Redesigning a minibinder for a PARP-type domain

The starting design is a 71-residue minibinder that lays two helices across the strands and helices of its target, a PARP-type domain-containing protein from a marine sediment metagenome. Every structure and change in binding here comes from computation, not measurement.

Target: MNVVMRWCSRRAKCRWCPDHIEKGQPMVSVVFWNKGDETKRTWNSYFKYHPQCFVDQGLDYLKRNPYSAPKRGRRSKLSETDRRRRFLLVRKFHALEQRKHKIVASYPDRVLVENRLEKQMIDIMLDVSKLGGVPKSWSTKFG

Starting design: SKRKRRELRRLMRKLTRLFKMFLMLVMEYKRDYKNPSAESEEKMGPTQELIRMYARALNDTLAEFYRVRAQ

Predicted structure:
């Protein structure tokens, strides 16, 4: 699956709203690879969106499928093993953050490397959330 | 105009990155919502927060993109 923001070269229907994306407007293009069955070959699906519509469709899913986490305030203390694992993950997160800052400062054109580092940081955040919660300051380190 | 085109290309690359992360997170949330378990429920709160953070970054960056384009 690939996502790219690009200029619309040919008038297209938006997948989310009833309107078209006109030539020369920015759009989000999504390519989805479909597995063929016994009698069909692999094939691609192309979905096109106005940029705002792509954001709206993702947020609409959250609205239609809400999740409310229990309030945090009565969690038990971490085991020694979990506390040690959390410490290592927090240290790794900060190392990745420093690498990301260095890449952005020195090699701003290496978007794939930046993407990879950010994905690793997200994965660590999700792991740390299960080990006593995410540090508050980390919410400002993404985007 | 040369500076403007350069800035629009930079913003499009940033938007592509943000859209990729946004989609990845939405897909993660959909999987967790469809396949509930103790593990998936622990992730849904943080994943939801991340989706909202990237949506905000996208909205801010789109506003900047359209502002630069209108110059």
């Amino acid at each position: 699956m690939n996502v790219v923001m690009r200029w619309c070269s040919r008038r297209a229907k938006c997948r989310w709203c009833p309107d078209h994306i006109e030539k020369g407007q920015p759009m989000v293009s999504v390519v989805f690879w479909n597995k063929g069955d016994e009698t069909k070959r692999t094939w691609n699906s192309y979905f096109k969106y106005h940029p705002q519509c792509f954001v709206d469709q993702g947020l609409d899913y959250l609205k239609r499928n809400p999740y409310s986490a229990p309030k945090r305030g009565r969690r038990s203390k971490l085991s020694e093993t979990d506390r040690r694992r959390r410490f290592l993950l927090v240290r790794k997160f900060h190392a990745l953050e420093q690498r990301k800052h260095k890449i952005v400062a020195s090699y701003p054109d290496r978007v794939l490397v930046e993407n990879r580092l950010e994905k690793q940081m997200i994965d660590i955040m999700l792991d740390v959330s299960k080990l006593g919660g995410v540090p508050k300051s980390w919410s400002t380190k993404f985007g | 105009s040369k500076r403007k085109r350069r800035e629009l290309r930079r913003l499009m690359r940033k938007l592509t990155r943000l859209f990729k992360m946004f989609l990845m997170l939405v897909m993660e949330y959909k999987r967790d919502y469809k396949n509930p378990s103790a593990e998936s429920e622990e992730k849904m709160g943080p994943t939801q927060e991340l989706i909202r953070m990237y949506a905000r970054a996208l909205n801010d960056t789109l506003a900047e993109f359209y502002r630069v384009r209108a110059q």

The binder's first helix rests F19 and F22 against target F54 and V55, while its second runs from target K130 to target W7. Each trial modifies the incumbent, the best design so far.

Problem 1. Is F22Y predicted to hold the target more firmly than the starting design does?

Solution. Yes, more firmly. The ring still lies against target F54, V55 and G58, and tyrosine adds hydrogen bonds to the target backbone at V55 and L59. These may help, although contacts also shift elsewhere. Y22 is carried forward.

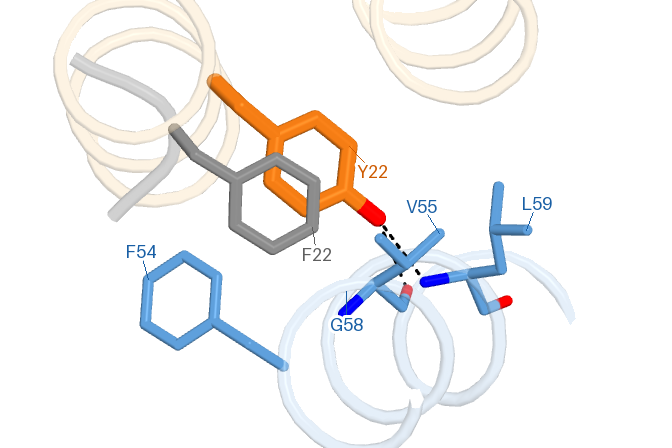
F22Y, old side chain gray and new orange, with target F54, V55, G58 and L59 in blue. These views use one predicted model apiece and draw its polar contacts as dashes; the text goes by what most predictions agree on, which may be fewer bonds.

Problem 2. What affinity change is expected from K20N, I51V and M53A?

Solution. None to speak of. N20 gives up salt bridges to target E114 and E118 but hydrogen-bonds to the backbone of target V3, perhaps compensating. On the second helix, V51 still meets target L62, while A53 only grazes target S139. The incumbent stays.

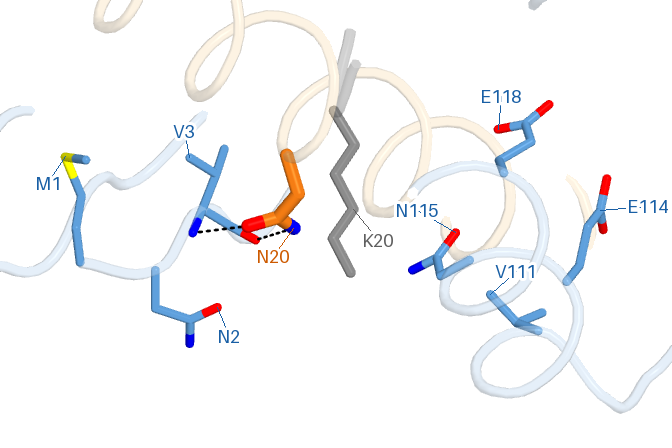
K20N with target V3, E114, N115 and E118.

Problem 3. Should F65I go forward for affinity maturation?

Solution. No; it is predicted to undermine binding. Late in the second helix, F65 touches target M5, W7 and P26, whereas isoleucine hardly reaches even the tryptophan. A broad aromatic ring probably covers this patch better.

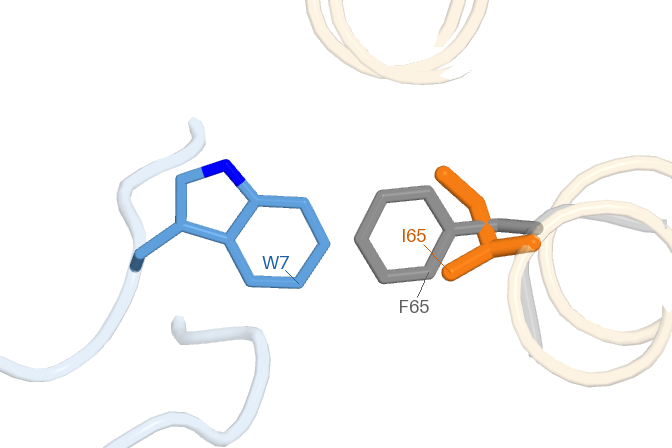
F65I with target W7, the old binder overlaid on the new pose.

Problem 4. Is Y22Q with L23E and Y29R a gain or a loss for binding?

Solution. Neither, by prediction, so the incumbent stands. Q22 keeps only target F54, E23 retains leucine's neighbours, and R29 loses target Y67. The contacts do not explain why these first-helix losses are tolerated.

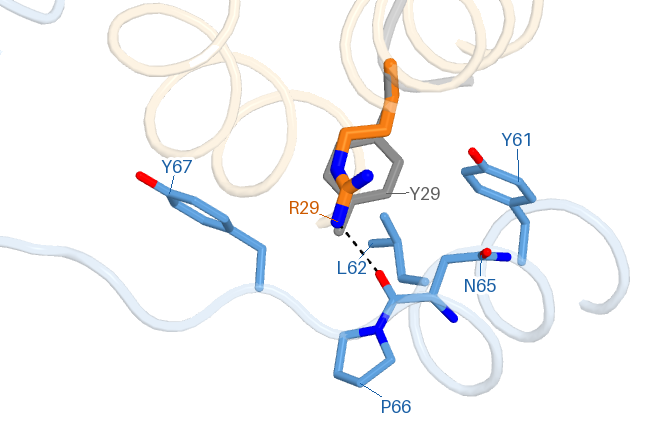
Y29R with target Y61, L62, N65 and Y67.

Problem 5. Is it true that E42S would leave binding unaffected?

Solution. Yes, computed binding barely moves, and E42 stays. Serine gives up the second helix's salt bridge to target K130, suggesting that this charge pair contributes little.

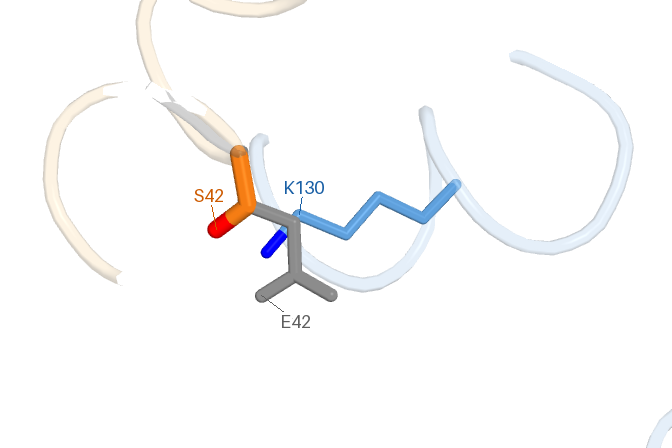
E42S with target K130.

Problem 6. Does T16W hold the target more firmly than the incumbent does?

Solution. No, just as firmly, as modelled. This first-helix position trades a backbone hydrogen bond at target M5 for one at target V3, and the large ring reaches target V111. The extra bulk brings no evident benefit, and T16 remains.

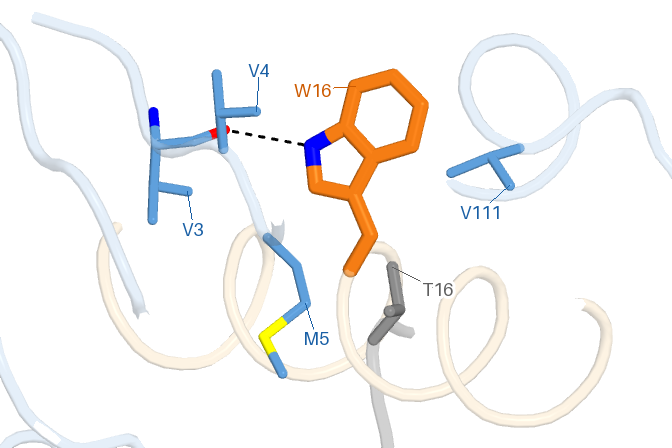
T16W with target V3, V4, M5 and V111.

Problem 7. What is the expected affinity change for E28F?

Solution. Practically none, so it is set aside. The first helix exchanges a salt bridge to target K119 for nonpolar contact with target K119 and I122, plausibly an even trade.

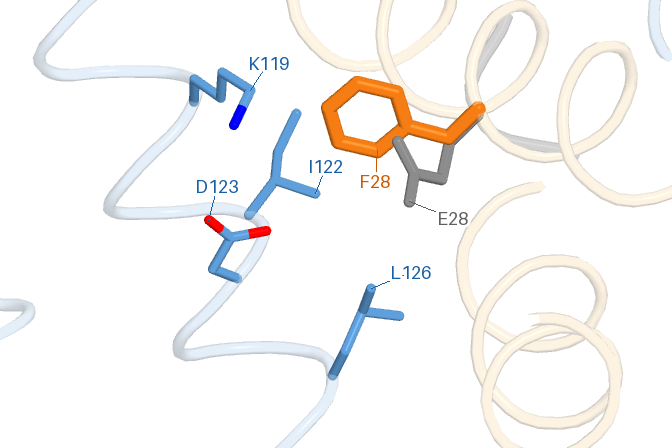
E28F with target K119 and I122.

Problem 8. Should R13K, K20R and K30E enter affinity maturation?

Solution. They are optional; predicted binding is unaffected. Position 13 has no lasting contact either way, R20 preserves the salt bridges to target E114 and E118, and E30 still leans on target Y61 despite its reversed charge. The incumbent is retained.

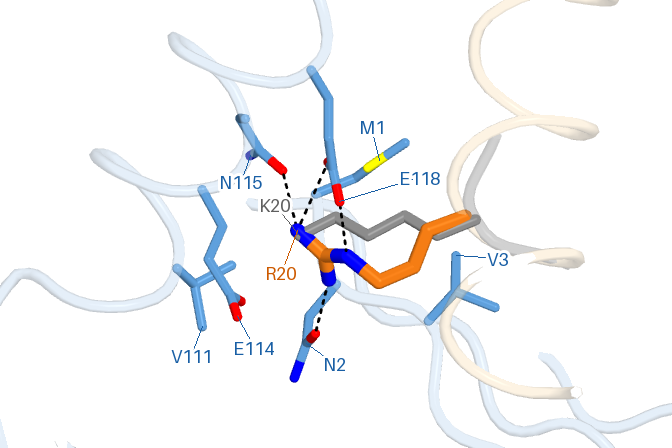
K20R with target N2, E114, N115 and E118.

Problem 9. Do M24V, E41M and K43Y amount to a gain or a loss?

Solution. The prediction is a wash, and none is kept. V24 loses target M1, E118 and K119, retaining only target I122. Y43 may offset this by meeting target L126 and hydrogen-bonding to target D127. Position 41 bonds to target Y67 through its backbone with either side chain.

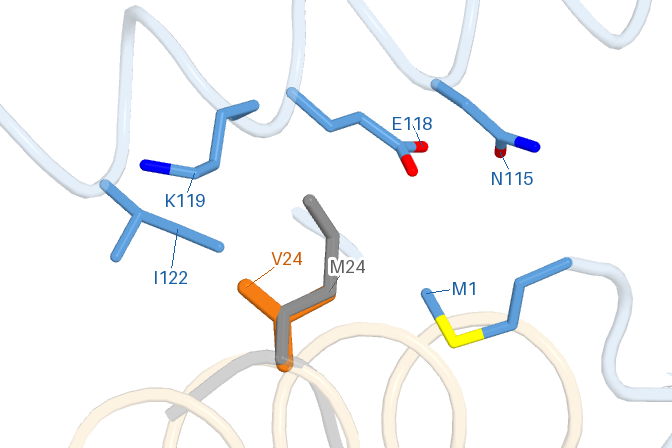
M24V with target M1, E118, K119 and I122.

Problem 10. Would Y22F, Y33N and F65L leave binding unaffected?

Solution. No, binding is predicted to drop, and the set is discarded. F22 lacks tyrosine's hydrogen bonds and L65 loses target M5, though N33 gains hydrogen bonds to target Y61 and N65. Trial 3 makes position 65 a suspect, but no substitution is isolated here.

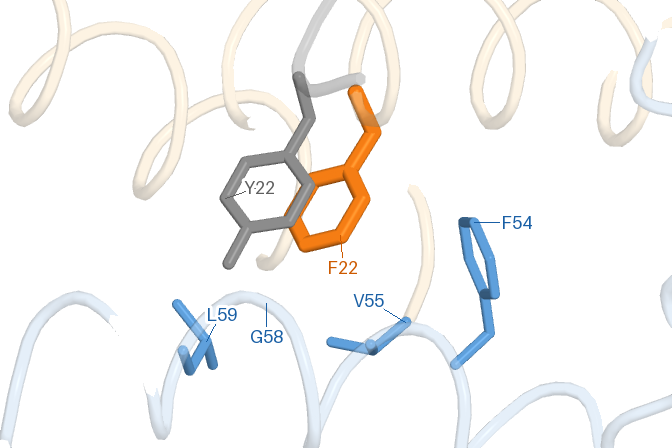
Y22F with target F54, V55, G58 and L59.

Problem 11. Do T16S, L18K and F65L give a firmer hold than the incumbent's?

Solution. No, the modelled hold is weaker. S16 preserves threonine's contacts, and K18 gains a salt bridge to target E118. L65 again falls short of target M5, adding to the suspicion that the ring matters. The incumbent stays.

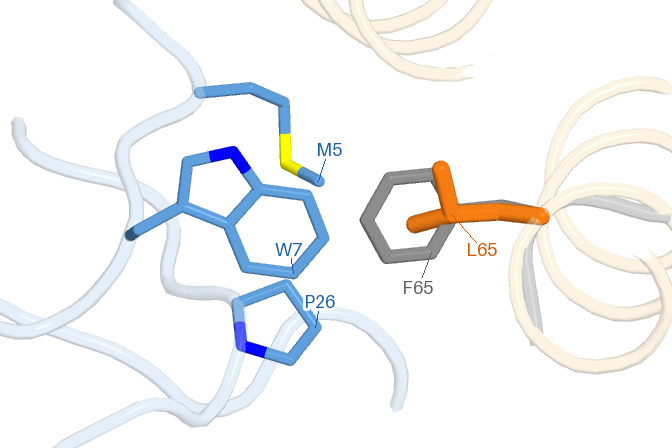
F65L with target M5, W7 and P26, the old binder overlaid on the new pose.

Problem 12. What affinity change is expected from E28L, Y54F and R69M?

Solution. An increase. L28 gives up the salt bridge to target K119 and just brushes target I122 and L126. Binder F54 keeps target M125 and F142 while losing target S139. M69 stays against target W7, trading a backbone hydrogen bond at target G24 for contact with target P26. Less polar side chains may suit these greasy surfaces, but the credit cannot be divided. All three join the incumbent.

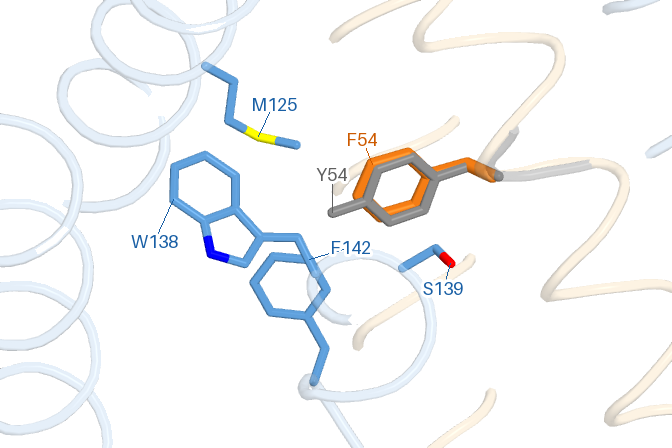
Y54F with target M125, W138, S139 and F142.

Problem 13. Does L50Y belong in affinity maturation?

Solution. It is optional, with computed binding unchanged. Midway along the second helix, tyrosine adds a hydrogen bond to the backbone of target M125 but loses target L126. The effects may cancel, and L50 remains.

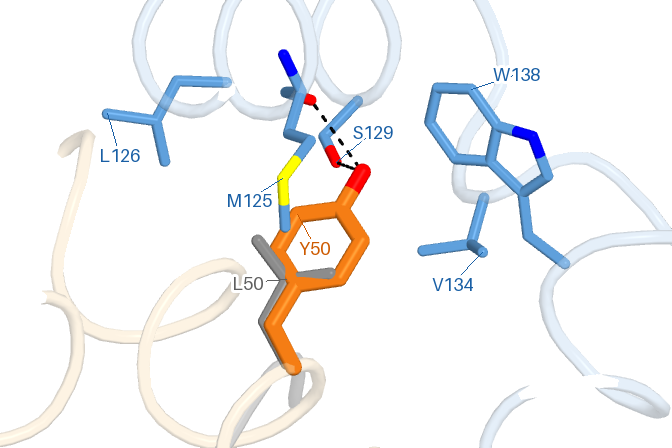
L50Y with target M125, L126 and V134.

Problem 14. Is L23I a gain or a loss for binding?

Solution. Neither is predicted, so L23 stays. Isoleucine loses target V3 but keeps target M1, V30 and F54, apparently serving this nonpolar patch about equally well.

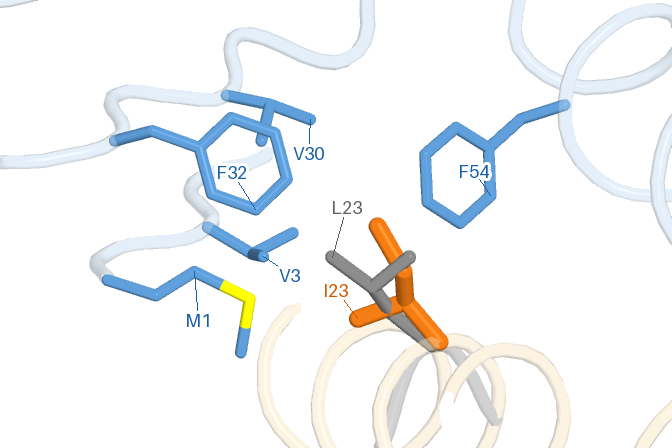
L23I with target M1, V3, V30 and F54.

Problem 15. Is it true that L25V, E42Y and N59Y would leave binding unaffected?

Solution. Yes, essentially, according to the prediction. V25 still meets target I122, while Y42 touches target K130 without a salt bridge. Y59 moves its hydrogen bond from target Q52 to target D56 and settles against target V55 and L59. None is adopted.

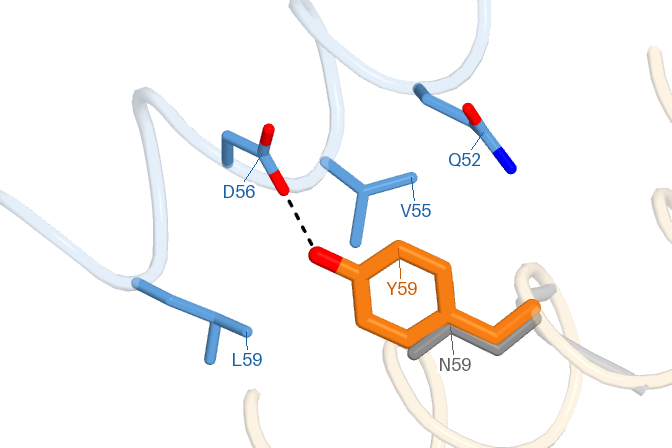
N59Y with target Q52, V55, D56 and L59.

Problem 16. Does A55V leave the target more firmly bound?

Solution. No, the predicted hold is the same. This second-helix position already touches target L59, and valine adds target V55. The small extra surface seems to matter little, so alanine stays.

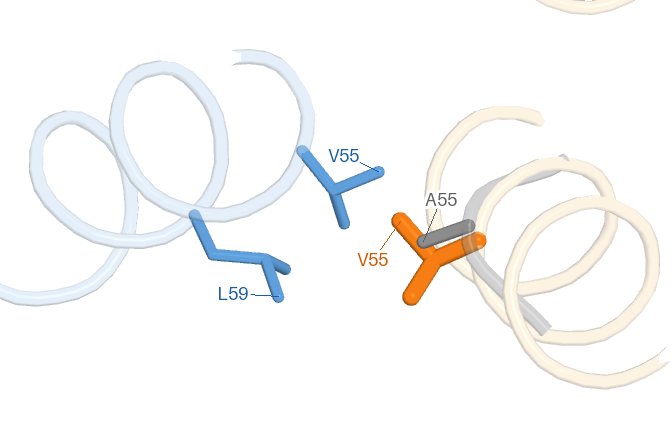
A55V with target V55 and L59.

Problem 17. What is the expected affinity change for M12A, L23R and T47V?

Solution. A decrease, so the incumbent stands. Early in the first helix, A12 forfeits nearly all of methionine's contact with target M5, R6 and W7. R23 loses target M1 and places a charge beside target V3, V30 and F54, while V47 gains contact with target L126. Either loss could be responsible, although a charge at position 23 is tolerated in trial 4.

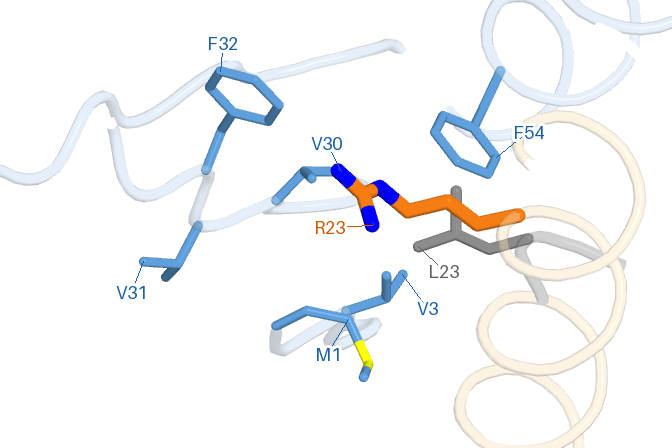
L23R with target M1, V3, V30 and F54.

Problem 18. Should Y22F, Y33R and F54Y go into affinity maturation?

Solution. They are optional; predicted binding holds steady. F22 loses its hydrogen bonds to the target backbone, and Y54 loses target F142. R33 reaches target Y61 and hydrogen-bonds to the backbone of target P66, possibly compensating for the reversions. The incumbent is unchanged.

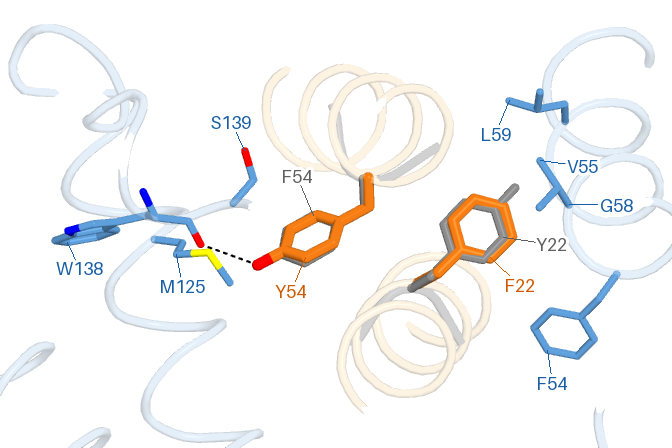
Y22F and F54Y with target F54, V55, L59, M125 and S139.

The best design overall comes from trial 12. It carries F22Y, E28L, Y54F and R69M, and is predicted to bind far better than the start, with a confidently modelled interface.

Final design: SKRKRRELRRLMRKLTRLFKMYLMLVMLYKRDYKNPSAESEEKMGPTQELIRMFARALNDTLAEFYRVMAQ

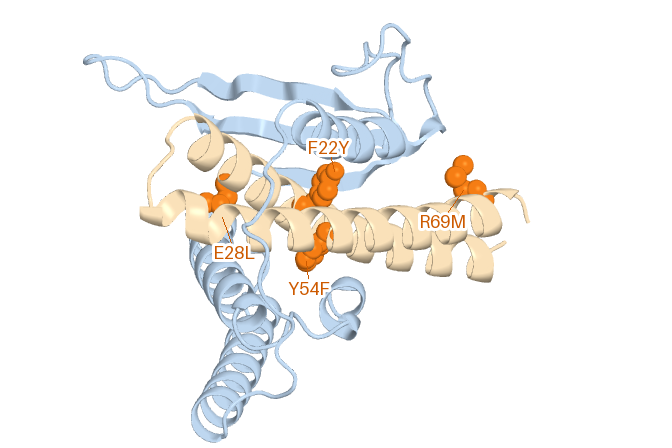
The final complex, target pale blue and binder pale orange, with side chains changed from the start as orange spheres.

The predictions favor broad nonpolar coverage of target M5, W7 and P26, most clearly by phenylalanine at binder position 65, with M12 alongside. They favor tyrosine at 22, whose ring meets target F54 and V55 while its hydroxyl can reach the backbone, although some combinations tolerate its loss. Binder L28, F54 and M69 are favored as a hydrophobic group. Binder F19 also sits well within the modelled interface, but is untested.

The predictions argue against isoleucine at 65, probably leucine there too, and the combination of M12A, L23R and T47V. They show no benefit from the larger residues tried at 16, 50 and 55, and little dependence on the salt bridge from binder position 42.